Scientist: The minibinder covers a surface made mostly of strands, bordered by loops and a short helical stretch, on a CheW-like domain-containing protein from Rhodospirillales.

The target sequence is MNQTHDLAAVEPTLELVTMSLGEHAFGVAVKHVHDILGPQQVAAVPLTSEAVLGSINLRGRIVTVLDLAVVLGLKRVTEADRALNVVIADDKELYALMVDNVGEVMTLPCSTLEPLPPTFPAGWRAISNGIFKLPDHLLLTLEPDRILAVIKAQSGKQA

The starting binder is MRRKRYRVTLYVPNPGRLKTLREALRLAFRGRREFRLIIEGPDAERIASRIAAAIMRYLKERGLASEVSIRIEEEEID

In silico complex, binder last:
């Protein structure tokens, strides 16, 4: 038994940038977050998924903006001109999630991550690795590669 | 060596509009359009993310989120 090890392997944690849509809370691992932006003027793009709001020019890069509320089947609670945008990386691609607000960065034990109950919508299970049960609410994890995969599948149906 | 270095860059295209917030922010930019903060150490990624989120929340509460963008990036150490 090696008690001298204080590495994450003994008590591994997940560090999350948290964000909100109304009373719903979500988290993305800090390693995936590249920018936090204020409200953006988004250039509409034709014939894509309903969740795609359009694109923005971020310091010379074109970044697709996704409405996280649409991705999750939730109602929008903040007008786009007051919403924040969290820029997230998936290996080689950047995209932004439009959200109502950003919350605290949280460090949570991986051992407390639970699978989504089967009563949750299939769309949520498609983009999440699980939930953390916090004292007052649930925190849904979001996986950037899974979100992008859902969007790409929806966009391909516009043939 | 094993130390990670992160840069948090606050971009403010028009820093004069921050006057209604606090003169201290205006003075910190001194007419510049960006402010950079370097964080080093084993927790630099988490600390950088925490600082970026805190700054954006602060500005949003004051109606100034549209005046800024914040970039978080890992920086190679020579």
């Amino acid at each position: 038994m090696n008690q001298t090890h204080d590495l994450a392997a003994v008590e591994p944690t997940l560090e999350l940038v948290t964000m909100s849509l109304g009373e719903h809370a979500f988290g993305v691992a800090v390693k995936h977050v590249h920018d936090i932006l204020g409200p953006q003027q988004v250039a509409a793009v034709p014939l894509t998924s309903e969740a795609v709001l359009g694109s923005i020019n971020l310091r010379g890069r074109i970044v697709t903006v996704l409405d996280l509320a649409v991705v999750l089947g939730l109602k929008r609670v903040t007008e786009a001109d007051r919403a924040l945008n969290v820029v997230i990386a998936d290996d080689k691609e950047l995209y932004a999630l439009m959200v109502d607000n950003v919350g605290e960065v949280m460090t949570l034990p991986c051992s407390t991550l639970e699978p989504l109950p089967p009563t949750f919508p299939a769309g949520w299970r498609a983009i999440s690795n699980g939930i953390f049960k916090l004292p007052d609410h649930l925190l849904l994890t979001l996986e950037p590669d899974r979100i992008l995969a859902v969007i790409k599948a929806q966009s391909g149906k516009q043939a | 060596m094993r130390r990670k270095r992160y840069r948090v860059t606050l971009y403010v295209p028009n820093p004069g509009r921050l006057k209604t917030l606090r003169e201290a922010l205006r003075l910190a930019f001194r007419g510049r359009r960006e402010f950079r903060l370097i964080i080093e150490g084993p927790d630099a990624e988490r600390i950088a993310s925490r600082i970026a989120a805190a700054i954006m929340r602060y500005l949003k509460e004051r109606g100034l989120a549209s005046e800024v963008s914040i970039r978080i990036e890992e920086e190679e150490i020579d």

How does the binder sit there?

Colleague: Its second helix lies across that surface, and its third strand pairs with the target backbone from His34 to Gly38. All structures and binding effects here are computed, and none has been tested experimentally.

Scientist: What does the first trial, p.Arg46Lys in the binder's second helix, do?

Colleague: Predicted affinity holds steady. Lysine still touches target Glu15 but loses arginine's salt bridge to it, so that bridge seems dispensable. The starting design remains the incumbent, the best so far.

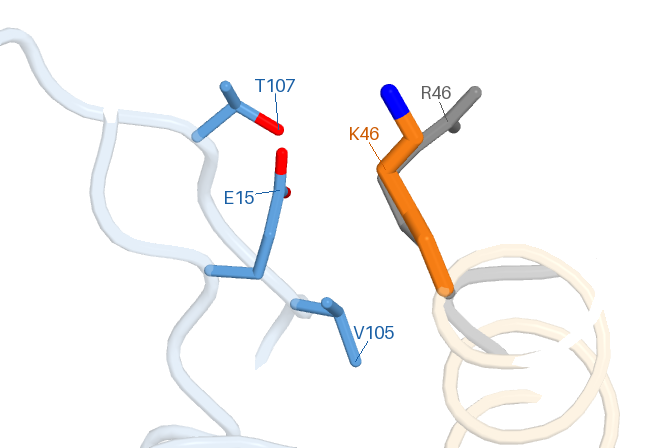
The p.Arg46Lys swap near target Glu15, with the old side chain gray, the new one orange and target residues blue. Here and below, any dashes link polar atoms that lie close in one sampled model; a bond that most other predictions lack is treated as absent in the text.

Scientist: And p.Ile72Ala, in the third strand?

Colleague: It ranks far lower, with no reliable binding arrangement. Ile72 shares a backbone hydrogen bond with target His34. Alanine could do that too, so the larger, branched side chain probably helps hold the strand in place.

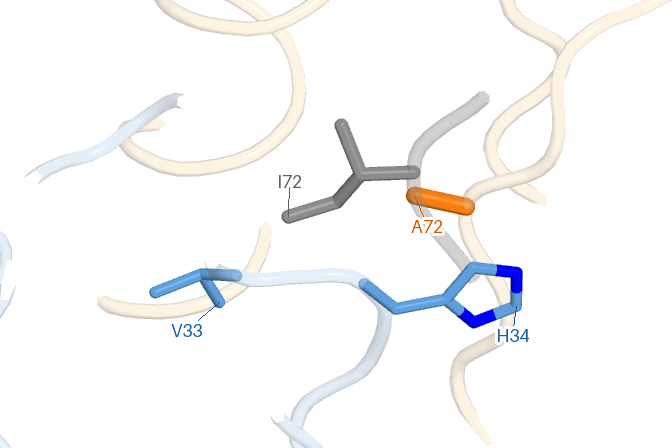
The p.Ile72Ala swap beside target Val33 and His34.

Scientist: What about p.Ala65Tyr, in the loop before that strand?

Colleague: Predicted affinity falls sharply. Ala65 only grazes target Gly38, Pro39 and Leu84, and with tyrosine the complex becomes uncertain. There may be no room for a ring.

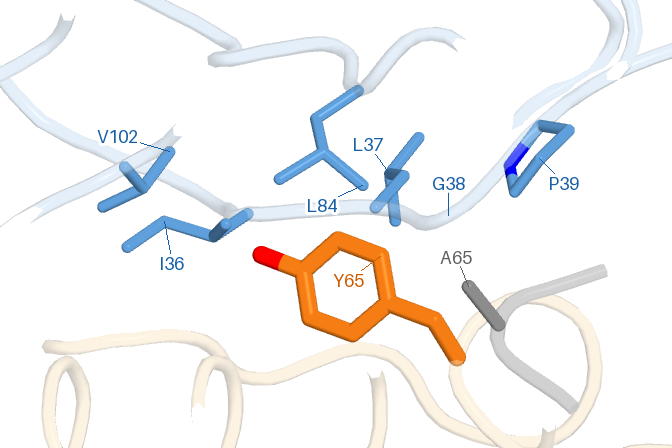
The p.Ala65Tyr swap with target Gly38, Pro39 and Leu84.

Scientist: How does p.Ala65Thr compare?

Colleague: It also comes out far behind the incumbent in the prediction, without a dependable placement. Even a small branched side chain may crowd this spot or disturb the loop.

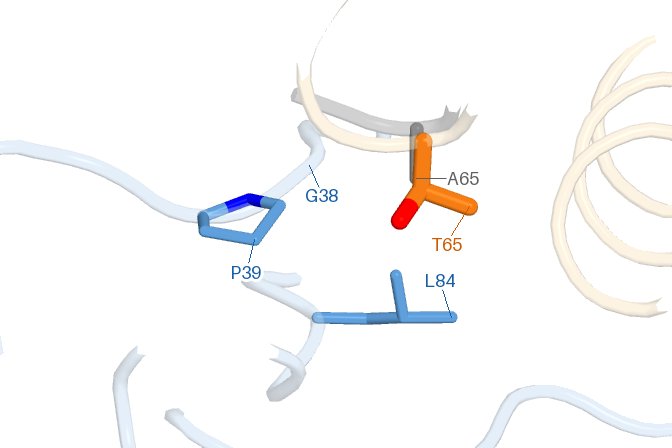
The p.Ala65Thr swap near target Gly38, Pro39 and Leu84.

Scientist: What happens with p.Glu45Trp and p.Arg50Ala together, in the second helix?

Colleague: The pair ranks about level and isn't kept. Tryptophan retains glutamate's contact with target Val30 and Lys31 and adds a hydrogen bond to the Val30 backbone. Alanine, like arginine, touches target Val105. However, binder Arg46 loses its salt bridge, and binder Asp43 nears the like-charged target Glu15. Gains and losses may cancel.

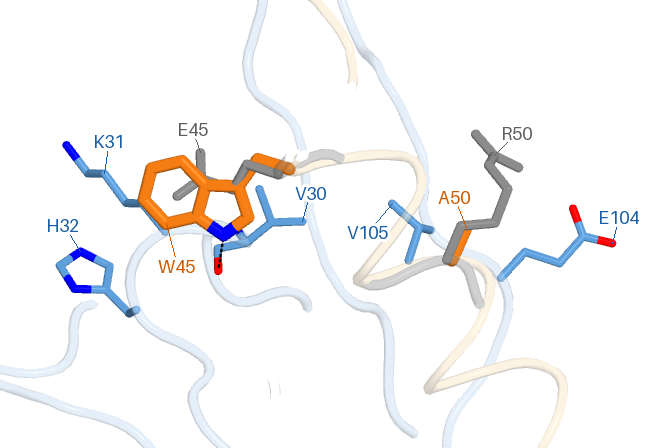
The p.Glu45Trp and p.Arg50Ala swaps with target Val30, Lys31 and Val105.

Scientist: And p.Ser49Asp, in the same helix?

Colleague: Predicted affinity falls steeply, and no convincing complex emerges. Serine rests against target Val30. Burying a negative charge among the valines there is probably costly.

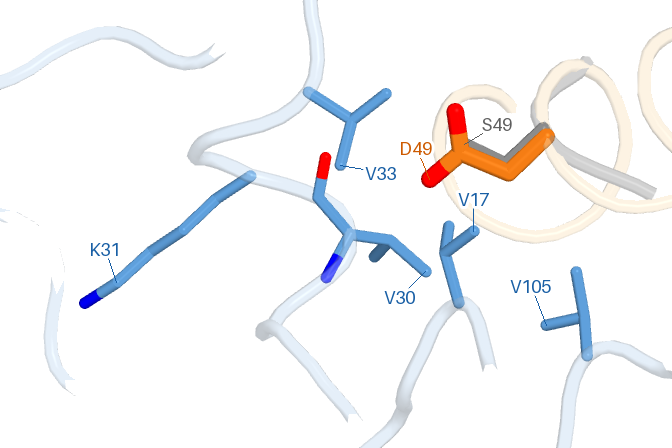
The p.Ser49Asp swap, overlaid on the earlier pose, near target Val17, Val30 and Val33.

Scientist: Farther along the helix, what does p.Lys60His do?

Colleague: It comes out ahead in the prediction and becomes the incumbent. Histidine keeps lysine's contacts with target Leu84 and Asn101 and its hydrogen bond to the Asp100 backbone, but drops the one to Arg82. Binder Glu45 also nears the like-charged target Glu15. These contacts don't explain the gain, though a compact, largely neutral ring may sit better against leucine.

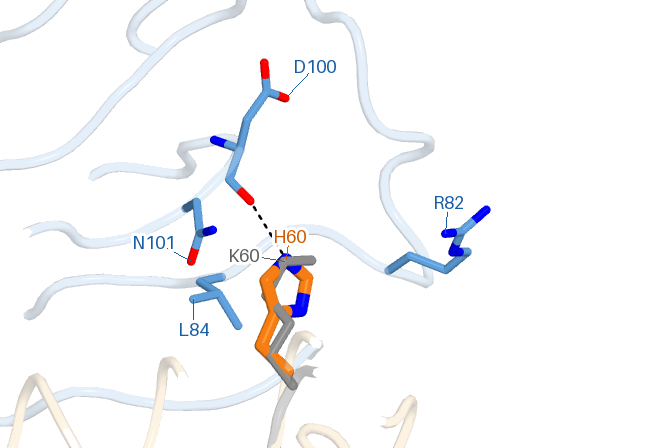
The p.Lys60His swap among target Arg82, Leu84, Asp100 and Asn101.

Scientist: What about p.Ala52Trp with p.Arg57Phe, both in that helix?

Colleague: Together they rank much lower, leaving the binder's position unresolved. Ala52 just brushes target Ile36, while Arg57 lies against target Val102 and Gly103 and hydrogen-bonds to the latter's backbone. Tryptophan may not fit, and phenylalanine's side chain cannot make that bond. Either swap could be responsible.

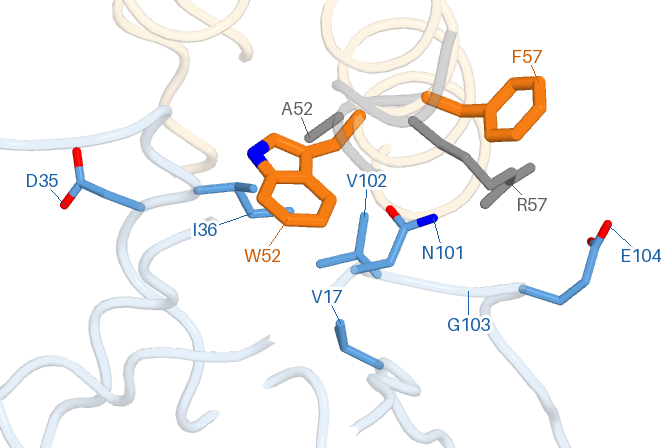
The p.Ala52Trp and p.Arg57Phe swaps, overlaid on the earlier pose, with target Ile36, Val102 and Gly103.

Scientist: How does p.Ser49His fare?

Colleague: Predicted affinity rises, and the swap joins His60 in the incumbent. Where serine touches target Val30, histidine reaches Val17, Val30 and Val33, hydrogen-bonding to the backbones of the last two. Binder Ile72 also gains contact with target Ile36. The ring seems to cover the valines and donate hydrogen bonds without aspartate's charge.

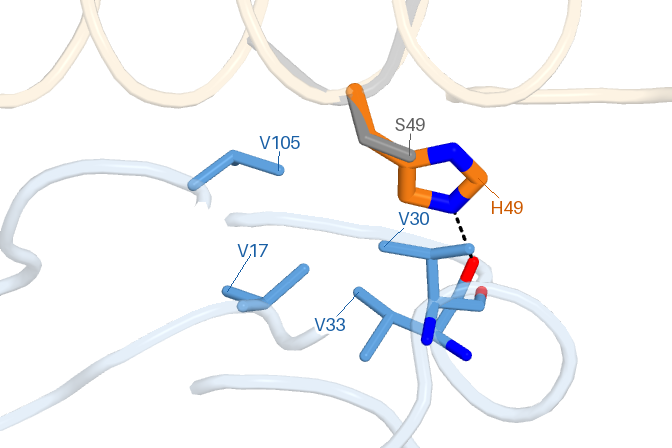
The p.Ser49His swap among target Val17, Val30, Val33 and Val105.

Scientist: And p.Asp78Asn, at the binder's C-terminus?

Colleague: The ranking hardly moves, so the incumbent stays. Neither residue makes lasting contact with the target, which probably makes this charge unimportant.

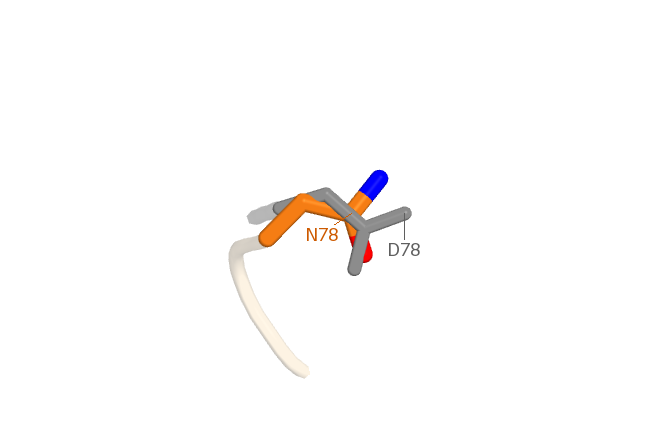
The p.Asp78Asn swap, with no target residue close enough to draw.

Scientist: What comes of p.Ala53Phe in the second helix with p.Arg71Ser in the third strand?

Colleague: Predicted affinity is essentially unchanged, and neither is carried forward. Phenylalanine turns alanine's glancing contacts into packing against target Val17, Val33, Ile36, Val102 and Val105. Serine removes a positive charge beside target Arg59, but gives up arginine's packing there and on Asp35. Elsewhere, binder Ser69 meets target Leu37, Ile72 leaves Ile36, and His60 switches its hydrogen bond from Asp100 to Asn101. The swaps may offset each other.

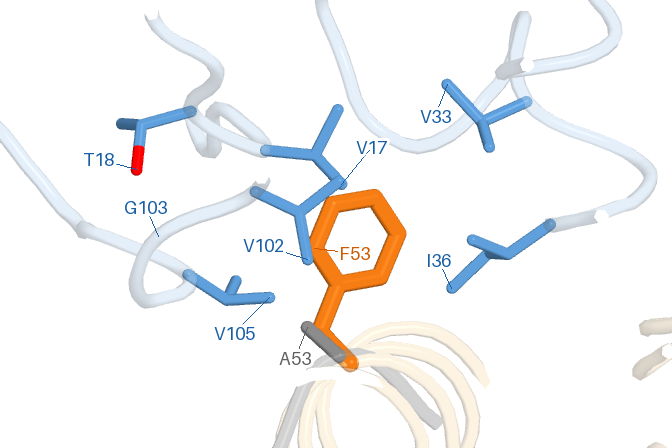
The p.Ala53Phe swap with target Val17, Val33, Ile36, Val102 and Val105.

Scientist: What about p.Ile70Lys, in that strand?

Colleague: It ranks far lower and yields no trustworthy complex. Ile70 pairs its backbone with target Ile36. A flexible, charged side chain probably supports that pairing poorly or unsettles the binder's fold.

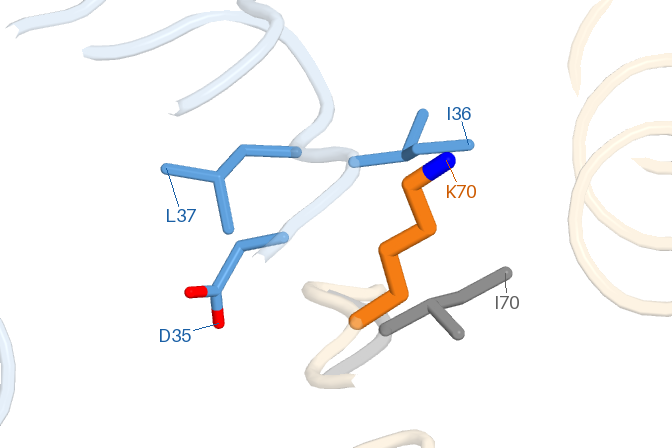
The p.Ile70Lys swap, overlaid on the earlier pose, beside target Asp35, Ile36 and Leu37.

Scientist: And p.Arg50Lys, back in the helix?

Colleague: It ties with the incumbent in the prediction and isn't kept. Both side chains rest on target Val105, so arginine's particular tip appears unnecessary.

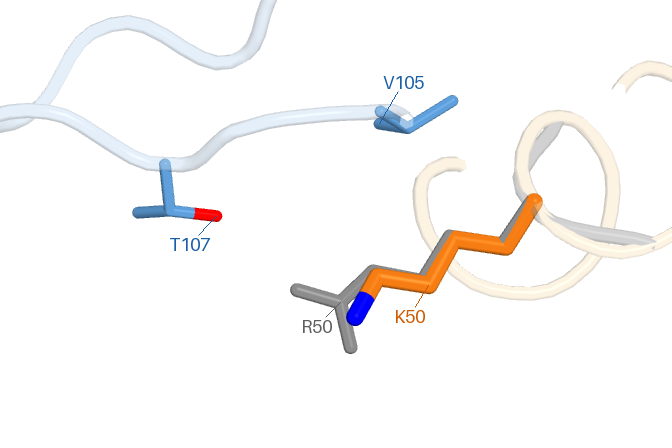
The p.Arg50Lys swap near target Val105 and Thr107.

Scientist: What does p.Ala65Leu do in the loop?

Colleague: Predicted affinity falls heavily, and the binder finds no clear placement. Alanine's light touch on target Gly38, Pro39 and Leu84 apparently doesn't signal spare room. Aromatic, polar and aliphatic replacements all rank lower, suggesting size is the problem.

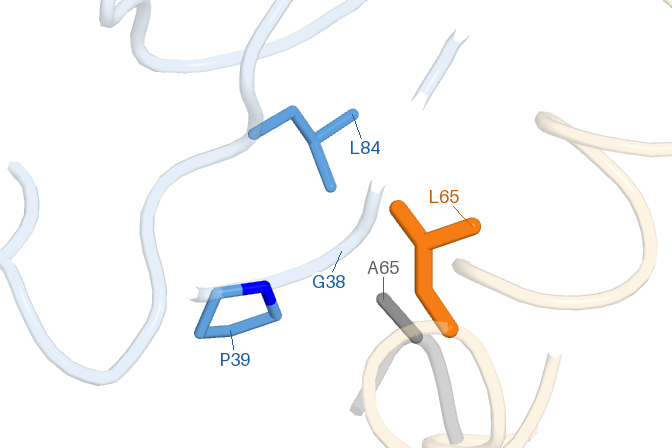
The p.Ala65Leu swap, overlaid on the earlier pose, near target Gly38, Pro39 and Leu84.

Scientist: How about p.Val68Ala, early in the third strand?

Colleague: It ranks about the same, so valine stays. The backbone hydrogen bond with target Gly38 survives, although binder Ile72 loses contact with target Ile36. This side chain seems to matter less than the strand's isoleucines.

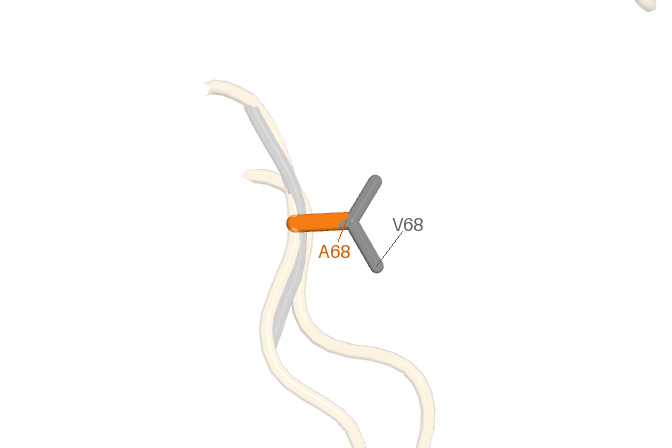
The p.Val68Ala swap, with no target residue close enough to draw.

Scientist: And p.Arg32Gly in a binder loop, with p.Tyr58Arg in the second helix?

Colleague: The pair comes out ahead in the prediction, and both are kept. Neither position has persistent target contact, before or after. Binder His60 gains hydrogen bonds to target Asn101 and the Arg82 backbone, while Val68 loses its bond to target Gly38. The effect may be indirect, through the binder's shape, and neither swap can be credited alone.

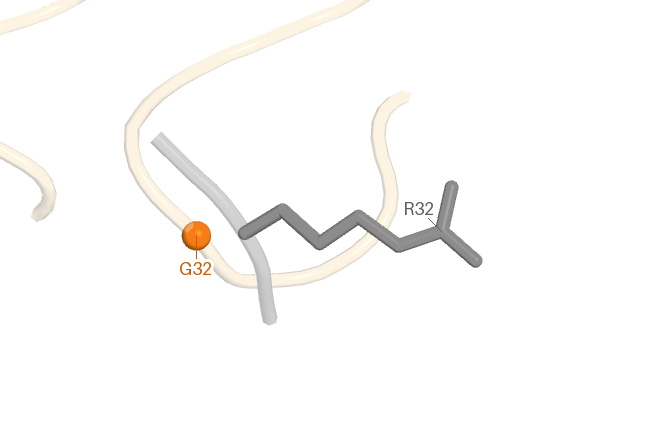
The p.Arg32Gly swap, with no target residue close enough to draw.

Scientist: Which design is best overall?

Colleague: The one carrying p.Arg32Gly, p.Ser49His, p.Tyr58Arg and p.Lys60His. It ranks far higher than the start, with a confidently modeled interface.

Its sequence is MRRKRYRVTLYVPNPGRLKTLREALRLAFRGGREFRLIIEGPDAERIAHRIAAAIMRRLHERGLASEVSIRIEEEEID

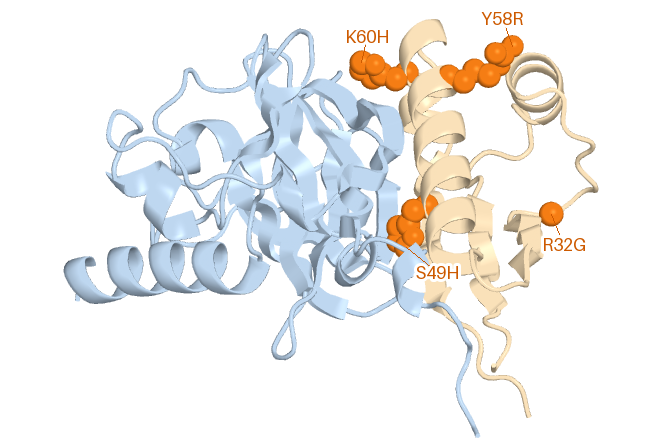
The final complex, with the target pale blue, the binder pale orange and changed side chains as orange spheres.

Scientist: So what does this target want from a binder?

Colleague: The predictions favor a helix with histidine at 49, against target Val17, Val30 and Val33, and at 60, beside target Arg82, Leu84 and Asn101. Between them, binder Met56 covers target Ile36, Leu37 and Leu84, while Arg57 bonds to the target's Gly103 backbone and Glu104, though neither is tested alone. The strand pairing with target Ile36 and His34 does best with branched, hydrophobic isoleucines at 70 and 72.

Binder positions 46, 50, 68 and 78 tolerate the modest swaps tried. The predictions argue against negative charge at 49, enlarging Ala65, lysine at 70, alanine at 72, and combining tryptophan at 52 with phenylalanine at 57.